Scientist: What surface does this antibody Fv cover on its target, the polyketide cyclase/dehydrase from Marinobacter?

Colleague: It covers several strands and their neighbouring loops, where exposed hydrophobic side chains lie among polar and charged ones. All the structures and binding effects here come from computation, not measurement.

Scientist: The target sequence is: MAMYTIEIDETFDVPRNRVFALFADHGRFGKMLGAPVKRIQDSDQADPNGIGSVRKIGIGPLSLEETVIGFEPDSLIEYTITSMSPIRNHMGRIRFEDSGEGGTRVNYTITFEDIVPFTGKVVSAALEQGIRKGIKRVPKLA

The starting design is: VH: EVQLVESGGGLVQPGKSLKLSCEASGFDLSRDDMHWVRQAPGRGLESVAYINWNELVTKYADAVKGRFTVSRDNAKNLLFLQMNILKSEDTAMYYCARHDFIGSYWGQGTMVTVSS VL: DIQMTQSPSSLPASLGDRVTINCQASQDISIYLNWYQQKPGKAPKLLIYYASNLADGVPSRFSGSGSGRDSSFTISSLESEDIGSYYCQQTNKLLFTFGPGTKLEIK

Folding the sequences together gives this model.
């Protein structure tokens, strides 16, 4: 059993509410990361992207579903995989803080365990590379 | 060496409640999503409930929604199904199950009979 | 919920026959499909996972194929111990729903 942790910590010269809005909207989140993402279930909260919302990521045999389990406006998004997956015990957590002079610090962590050998290393590398590349688009897309 | 053992079944009158338990051994329940599946006598398999590893996501079949509640005690390696307002159509063998990427693990089942 | 169907519902066959059971989903489930065998009074036993992979300890006469909405399960040469009910289960979307079953009978 192998445990994987990804941590990305970046600062942007963009107001916190605008950065949060980009990450919170499932479709915009997909555009930022360059992946097909669709909200397939709305939250019961006022914001349809809130707790209980479900997004489908990808097309075909590598697609998965994630459910939002934590949602604090302008501050926190938490989510977990709720579909069949070669990894388990998955948690994604995105924290948003003011960084001074109207900027935003984003701390994005993902933890998980693999079920099948090799998959955790591949998944971890692909996720980290994809998120680091996509998060560079925040100034343009926010 | 993964083992799942259900208990708490029995004969119960309509409208009453019953709580089923599932004890896990050979693995750490806190890491796995869990399912309840039932089978009425002579009938097929029917998924009843789902609960994710950290308890924050639950799903229910329409036939039991509002009446059944799935829960877990990860510290004790236990999964539960609280069944309220029981009906004759709830008569079934109830299994707890773990489905992962390459395996599917089932208990032996516990029989629930809802009859006058 | 994703609805699953199976055909046939009952399948009489002779020892040594090649047996095929079909499963259809109400929407695309990719390869996320299991096949189970259930003997009377017993819990279901996993035979095939991810549409085509044999579970540990399952004889090679069992096989599965398919993706998308259509999948099939085959026993290449029926043996007497293969009597029982067979279920497909989609594992693409919660709840992981089952087909109605196929009762396999000898003769």
């Amino acid at each position: 059993m192998a445990m994987y942790t990804i941590e990305i910590d970046e600062t942007f010269d963009v107001p916190r509410n605008r950065v949060f809005a980009l990450f919170a909207d499932h479709g915009r989140f997909g555009k930022m990361l360059g992946a097909p993402v669709k909200r397939i279930q709305d939250s019961d909260q006022a914001d349809p992207n809130g707790i209980g919302s479900v997004r489908k990521i990808g097309i075909g045999p590598l697609s998965l579903e994630e459910t939002v389990i934590g949602f604090e406006p302008d501050s926190l998004i938490e989510y977990t995989i709720t579909s069949m997956s070669p990894i388990r015990n998955h948690m994604g957590r995105i924290r948003f803080e003011d960084s001074g002079e109207g900027g935003t610090r984003v701390n994005y962590t993902i933890t998980f365990e693999d079920i099948v050998p090799f998959t955790g290393k591949v998944v971890s590398a692909a996720l980290e590379q994809g998120i680091r590349k996509g998060i560079k688009r925040v100034p343009k897309l926010a | 060496e993964v083992q799942l053992v259900e208990s708490g079944g029995g004969l119960v009158q309509p409208g009453k409640s019953l709580k089923l338990s599932c004890e896990a051994s050979g693995f750490d329940l806190s890491r796995d999503d869990m399912h309840w599946v039932r089978q009425a006598p002579g009938r097929g398999l029917e998924s009843v409930a789902y609960i994710n590893w950290n308890e924050l996501v639950t799903k229910y079949a329409d036939a039991v929604k509002g009446r059944f509640t799935v829960s877990r005690d990860n510290a004790k390696n236990l999964l539960f199904l609280q069944m309220n307002i029981l009906k004759s159509e709830d008569t079934a063998m109830y299994y707890c199950a773990r489905h992962d990427f390459i395996g599917s693990y089932w208990g032996q089942g516990t029989m629930v009979t809802v009859s006058s | 919920d994703i609805q699953m169907t199976q055909s046939p519902s009952s399948l009489p066959a002779s020892l040594g026959d090649r047996v095929t059971i079909n499963c259809q989903a109400s929407q695309d489930i990719s390869i996320y499909l299991n096949w189970y065998q259930q003997k009377p009074g017993k819990a279901p036993k996993l035979l095939i996972y991810y549409a085509s992979n044999l579970a540990d300890g399952v004889p090679s006469r069992f096989s599965g194929s398919g993706s998308g909405r259509d999948s099939s399960f085959t026993i290449s040469s029926l043996e007497s111990e293969d009597i029982g009910s067979y279920y497909c289960q989609q594992t693409n979307k919660l709840l992981f729903t089952f087909g109605p079953g196929t009762k396999l009978e000898i003769k």

Where do the chains sit?

Colleague: Numbering runs sequentially along each chain; residues marked heavy or light are the binder's, and all others are the target's. The heavy chain spans strand residues such as Thr67, Ile69 and Thr80, the loop from Thr82 to Asn89, and the stretch from Glu113 to Val116. The light chain meets Pro61, Thr82 and Met84.

Scientist: If we make heavy Asp32Tyr/light Asn92Leu, do we lose predicted affinity?

Colleague: Yes, it falls. Heavy Asp32 in CDR-H1 forms a salt bridge with Arg88, which tyrosine cannot do, and light Asn92 in CDR-L3 only grazes Lys56. The variant has no reliable modelled pose, so neither substitution can be singled out.

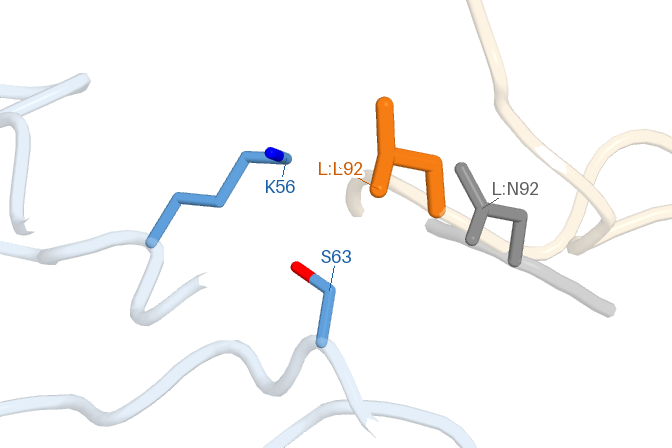
Light Asn92Leu is shown near Lys56 and Ser63, with the old side chain gray, the new one orange and target residues blue. Dashes in these pictures mark polar contacts in a single prediction; the text follows the consensus of the predictions, so the two can differ.

Scientist: What happens to predicted affinity when light Asn92Leu is introduced alone?

Colleague: It falls, and the pose is again uncertain. Losing a faint contact with Lys56 hardly explains that. Perhaps the polar asparagine suits these surroundings or helps shape its loop. We keep the starting design.

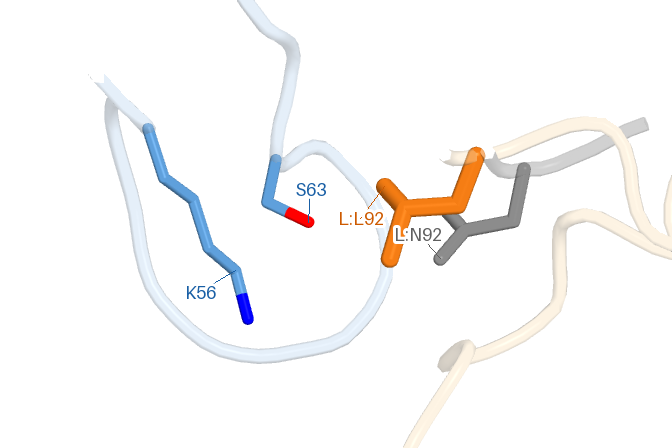
Light Asn92Leu is shown with target Lys56 and Ser63.

Scientist: Good or bad for binding: light Tyr50Gly/Leu94Ile?

Colleague: Very good, by prediction. Glycine in CDR-L2 gives up the tyrosine's contact with Met84, while isoleucine in CDR-L3 rests on Thr82 as leucine does. Heavy Phe101 now reaches Met84, heavy Ile102 meets Ile115 and light Tyr32 meets Leu62, though heavy Lys59 loses its hydrogen bond to Gln41. Removing a bulky ring may let the loops settle differently, but the credit belongs to the pair. This becomes the best design so far.

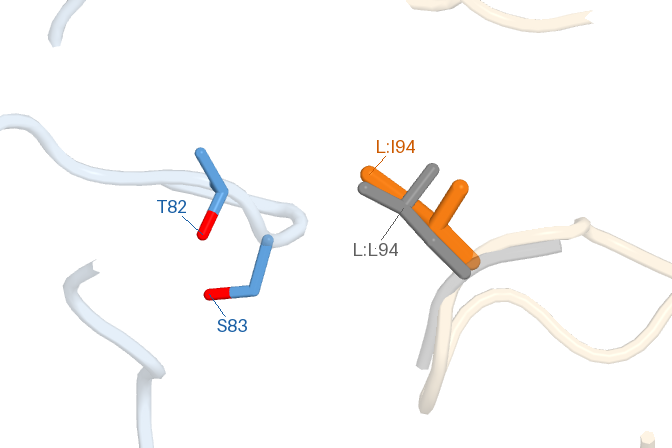
Light Leu94Ile is shown with target Thr82 and Ser83.

Scientist: If we add heavy Trp53Phe, do we lose affinity?

Colleague: Yes, predicted affinity falls. This CDR-H2 tryptophan hydrogen-bonds to Thr80 and lies against Asn89 and Met91. Phenylalanine touches Asn89 and His90, but loses Thr80 and Met91. Its smaller ring has no NH to donate a hydrogen bond, which probably matters here. Tryptophan stays.

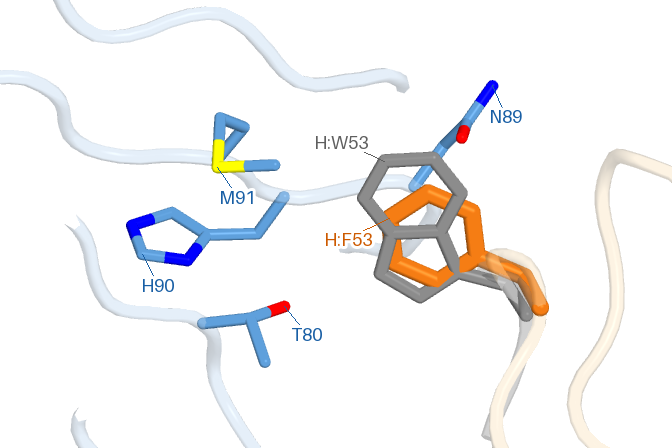
Heavy Trp53Phe is shown with target Thr80, Asn89, His90 and Met91.

Scientist: What happens to affinity when light Tyr32Lys is introduced?

Colleague: It is predicted to rise. The CDR-L1 tyrosine contacts Leu62 and Met84 and hydrogen-bonds to the backbone of Ser63. Lysine bonds to both the backbone and side chain of Ser63, and lies along Pro61. Light Ser30 and Ile31 also gain Gly60 and Pro61, although heavy Phe101 lets go of Met84 and heavy Ile102 of Ile115. A flexible chain with a polar tip seems to suit this loop. This is now the best design so far.

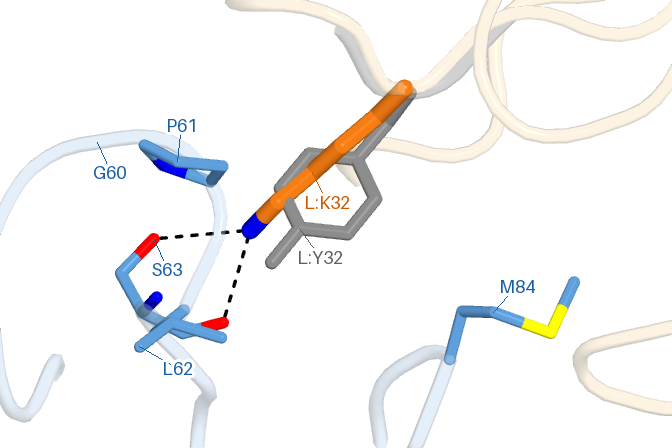
Light Tyr32Lys is shown with target Gly60, Pro61, Leu62, Ser63 and Met84.

Scientist: Good or bad for binding: heavy Leu56Phe?

Colleague: Neither, in the prediction. Both side chains sit against Ile69 from CDR-H2, so either hydrophobic group seems adequate. Heavy Phe101 regains Met84 without evident benefit, and we keep leucine.

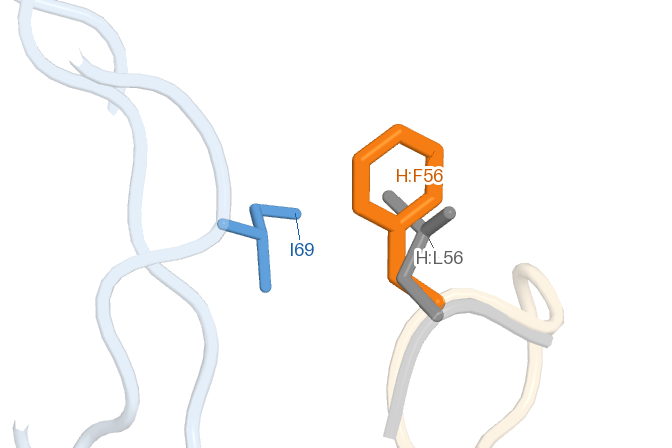
Heavy Leu56Phe is shown with target Ile69.

Scientist: If we make heavy Asp32Tyr on its own, do we lose affinity?

Colleague: No, predicted affinity is kept. Tyrosine still lies against Arg88 and replaces the salt bridge with a hydrogen bond, so a negative charge appears dispensable in this background. With no gain, aspartate stays.

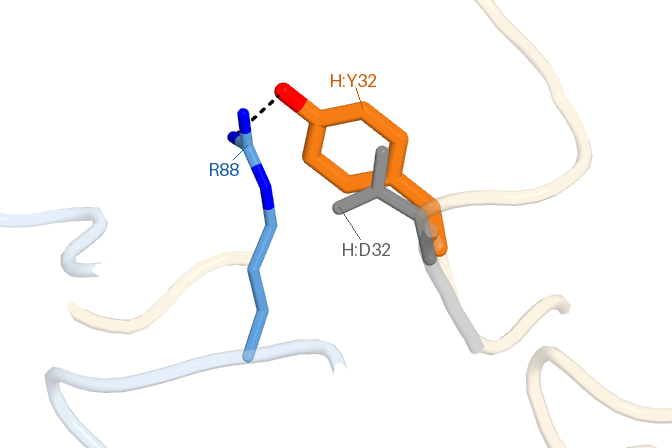
Heavy Asp32Tyr is shown with target Arg88.

Scientist: What happens to affinity with heavy Arg31Tyr/Arg98Glu?

Colleague: Predicted affinity falls steeply. Heavy Arg31 in CDR-H1 contacts Asn89 and forms a salt bridge with Glu113. Both it and heavy Arg98 in CDR-H3 lie near the positive Arg88, so replacing them might seem to relieve repulsion. Yet no dependable pose emerges, and the loss could come from either substitution.

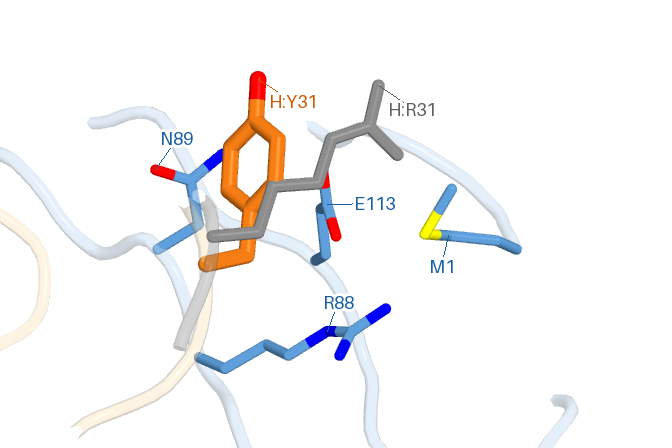
Heavy Arg31Tyr, laid onto the earlier design's pose, is shown with target Met1, Arg88, Asn89 and Glu113.

Scientist: Good or bad for binding: heavy His99Met/light Lys32Trp?

Colleague: Very bad, as modelled. Methionine in CDR-H3 only brushes Met84, like the histidine. Tryptophan contacts Pro61 and Met84 but lacks lysine's hydrogen bonds to Ser63, and light Lys93 loses a salt bridge with Glu65. The missing polar contacts are a plausible cause, though the methionine may contribute.

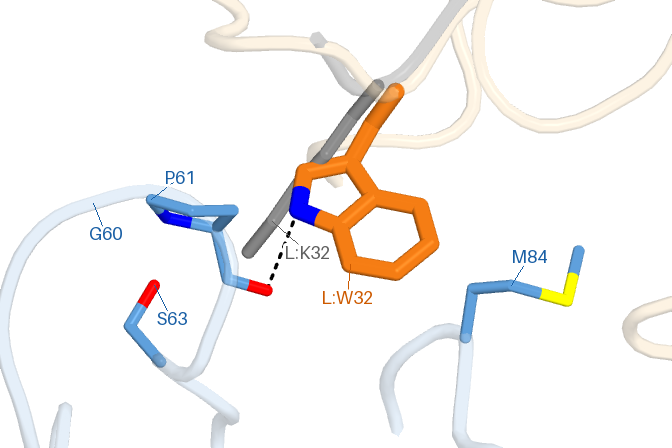
Light Lys32Trp is shown with target Gly60, Pro61, Ser63 and Met84.

Scientist: If we make heavy Tyr50Asn/Arg98Leu, do we lose affinity?

Colleague: Yes, the predicted loss is large. Heavy Tyr50 in CDR-H2 only skims Thr82, and neither new residue holds a target contact. The like charge near Arg88 disappears, and heavy Asp100 even gains a salt bridge to that arginine. These contacts do not explain the drop.

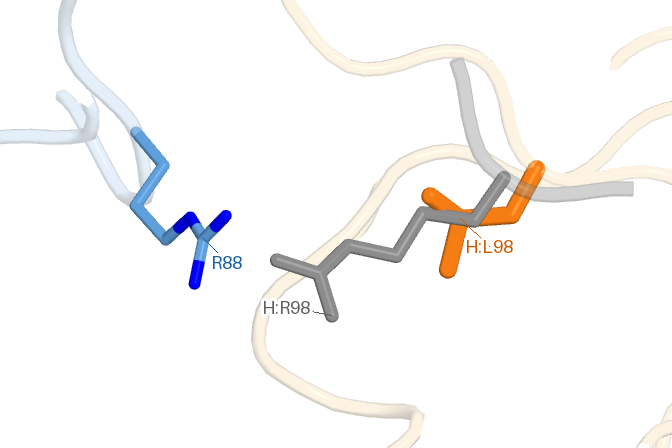
Heavy Arg98Leu is shown with target Arg88.

Scientist: What happens to affinity with heavy Arg31Ala/Val57His?

Colleague: It falls sharply in the prediction, and the pose cannot be trusted. Alanine cannot replace the salt bridge to Glu113, and histidine is larger and more polar than the CDR-H2 valine that nestles against Thr67 and Thr82. Either change could be responsible.

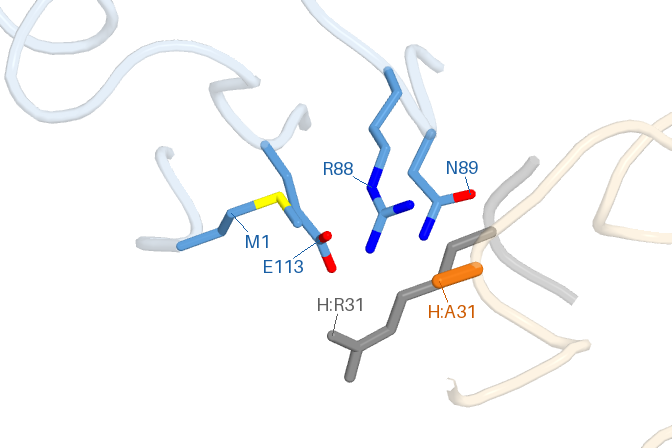
Heavy Arg31Ala is shown with target Met1, Arg88, Asn89 and Glu113.

Scientist: Good or bad for binding: heavy Tyr50Ser/Asp100Ile?

Colleague: Neither, by prediction. Serine drops the faint Thr82 contact. In CDR-H3, aspartate only grazes Met84 and Ile115, whereas isoleucine settles against Ile115. Heavy Phe101 and Ile102 gain hydrophobic contacts and light Asp28 pairs with Lys56, but light Ser30 loses Gly60, and light Lys32 loses Pro61 and its bond to the Ser63 side chain. Gains and losses may cancel, and neither substitution is kept.

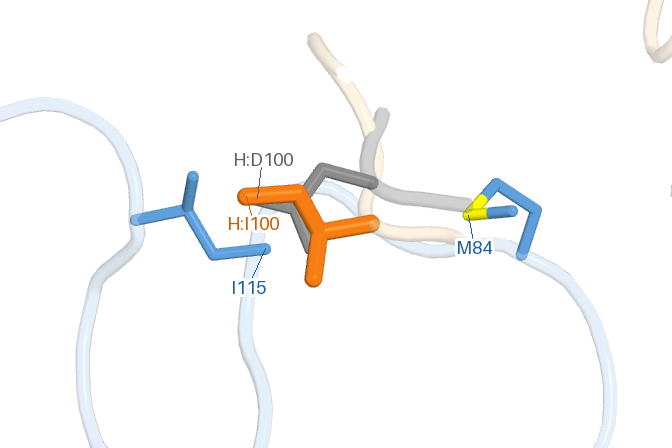
Heavy Asp100Ile is shown with target Met84 and Ile115.

Scientist: If we make heavy Asp100Phe/light Ser30Val, do we lose affinity?

Colleague: No, it is expected to hold. Phenylalanine lies against Arg88 and Ile115, and valine in CDR-L1 adds Pro61 to serine's contact with Gly60. Light Lys93 loses its salt bridge to Glu65. The extra nonpolar contact brings no net gain, so we leave both out.

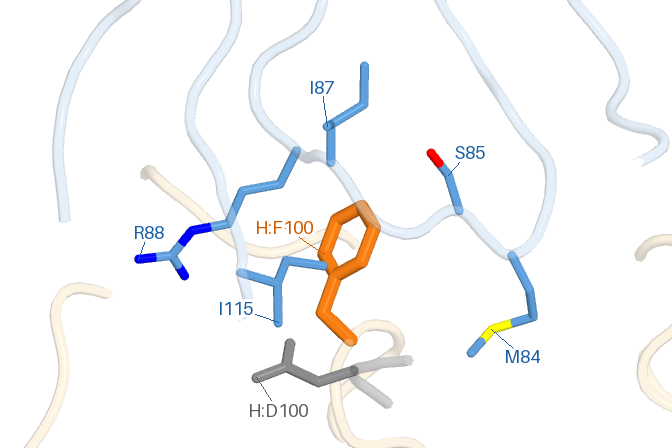
Heavy Asp100Phe is shown with target Met84, Ser85, Ile87, Arg88 and Ile115.

Scientist: What happens to affinity when heavy Tyr50Trp is introduced?

Colleague: Predicted affinity holds steady. The larger ring makes firm contact with Thr82, which tyrosine only skims. Heavy Val57 and light Ile94 already cover that threonine, so there may be little left to gain. Tyrosine stays.

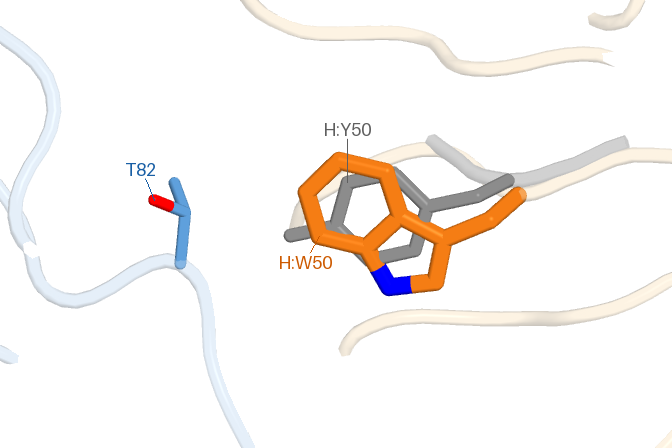
Heavy Tyr50Trp is shown with target Thr82.

Scientist: Good or bad for binding: heavy Asp100Tyr?

Colleague: Neither, as computed. Tyrosine rests on Ile115, heavy His99 hydrogen-bonds to the backbone of Ser83, and both His99 and Phe101 of the heavy chain meet Met84. As with isoleucine and phenylalanine here, a fuller contact with Ile115 brings no overall advantage, so aspartate stays.

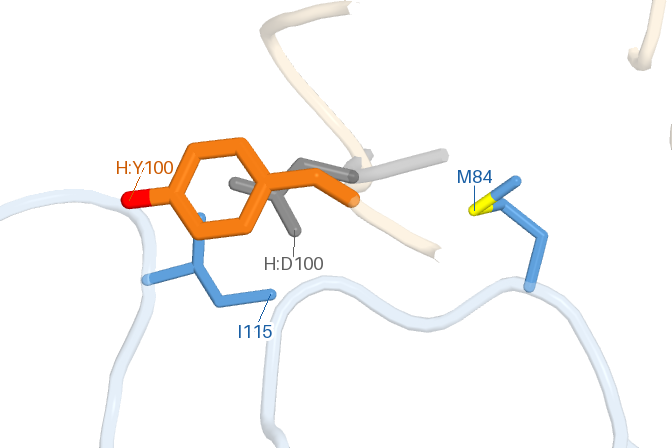
Heavy Asp100Tyr is shown with target Met84 and Ile115.

Scientist: If we make heavy Arg98Tyr, do we lose affinity?

Colleague: Yes, predicted affinity falls a long way. Tyrosine removes the like charge near Arg88 but finds no lasting target contact. Heavy Asp32 also stops lying against Arg88, while heavy His99 gains Met84. The arginine sits at the base of CDR-H3 and may support the surrounding loops. That inference also fits the losses in the designs carrying glutamate or leucine here.

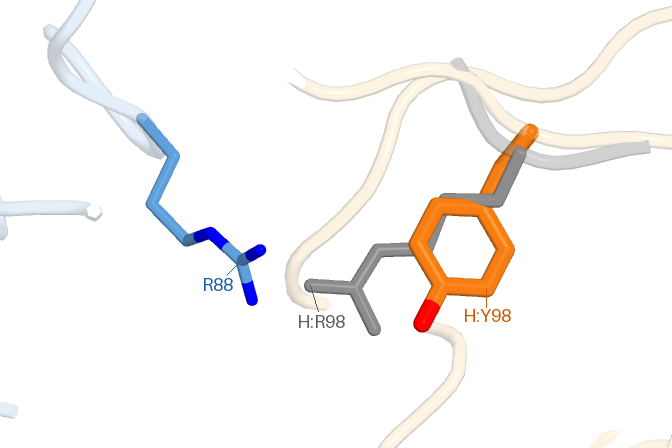
Heavy Arg98Tyr is shown with target Arg88.

Scientist: What happens to affinity with heavy Tyr50Phe/Lys59Glu?

Colleague: It is predicted to fall. In the best design so far, these CDR-H2 residues only brush Thr82 and Gln41 respectively, and neither replacement keeps a stable contact. Such small contact changes explain little. Other designs tolerate serine or tryptophan at heavy position 50, which casts suspicion on the charge reversal without isolating it.

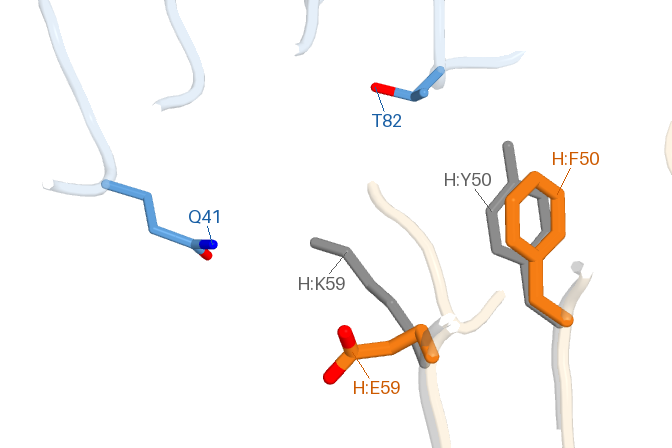
Heavy Tyr50Phe/Lys59Glu is shown with target Gln41 and Thr82.

Scientist: Which design comes out best overall?

Colleague: The one carrying light Tyr32Lys/Tyr50Gly/Leu94Ile, with the heavy chain unchanged. It is predicted to bind far better than the start, and its interface is modelled with confidence.

Its sequence is: VH: EVQLVESGGGLVQPGKSLKLSCEASGFDLSRDDMHWVRQAPGRGLESVAYINWNELVTKYADAVKGRFTVSRDNAKNLLFLQMNILKSEDTAMYYCARHDFIGSYWGQGTMVTVSS VL: DIQMTQSPSSLPASLGDRVTINCQASQDISIKLNWYQQKPGKAPKLLIYGASNLADGVPSRFSGSGSGRDSSFTISSLESEDIGSYYCQQTNKILFTFGPGTKLEIK

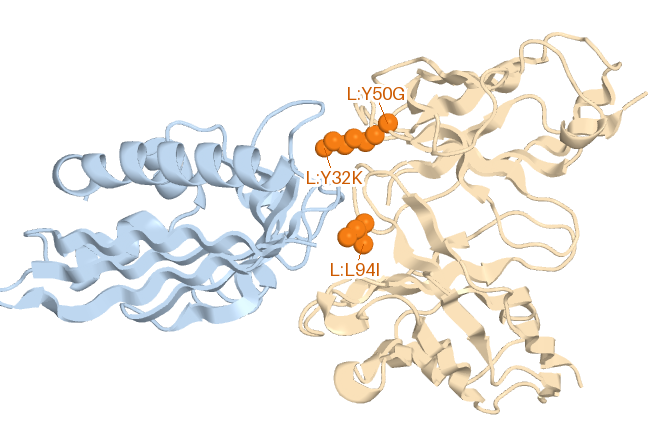
The whole final complex is shown with the target pale blue, the binder pale orange and the side chains that differ from the start as orange spheres.

Scientist: So what does this target want from a binder?

Colleague: The predictions favor hydrophobic cover over the loop from Thr82 to Pro86, supplied by heavy Val57 and Phe101 and light Ile94 and Phe96, with polar partners around it. They favor tryptophan at heavy 53, bonding to Thr80 and reaching Met91, and lysine at light 32, lying along Pro61 and bonding to Ser63. Glycine at light 50 and isoleucine at light 94 are favored as a pair.

Heavy 56 takes leucine or phenylalanine against Ile69, and heavy 32 takes aspartate or tyrosine against Arg88. Heavy Arg98 is best kept despite the nearby positive charge. So, probably, is heavy Arg31 opposite Glu113, though it is only ever changed alongside another residue.

The predictions argue against shrinking heavy Trp53 to phenylalanine, putting leucine at light 92 and, less certainly, putting tryptophan at light 32 or glutamate at heavy 59. Extra bulk at heavy 50, 56 or 100 is tolerated but brings no predicted gain.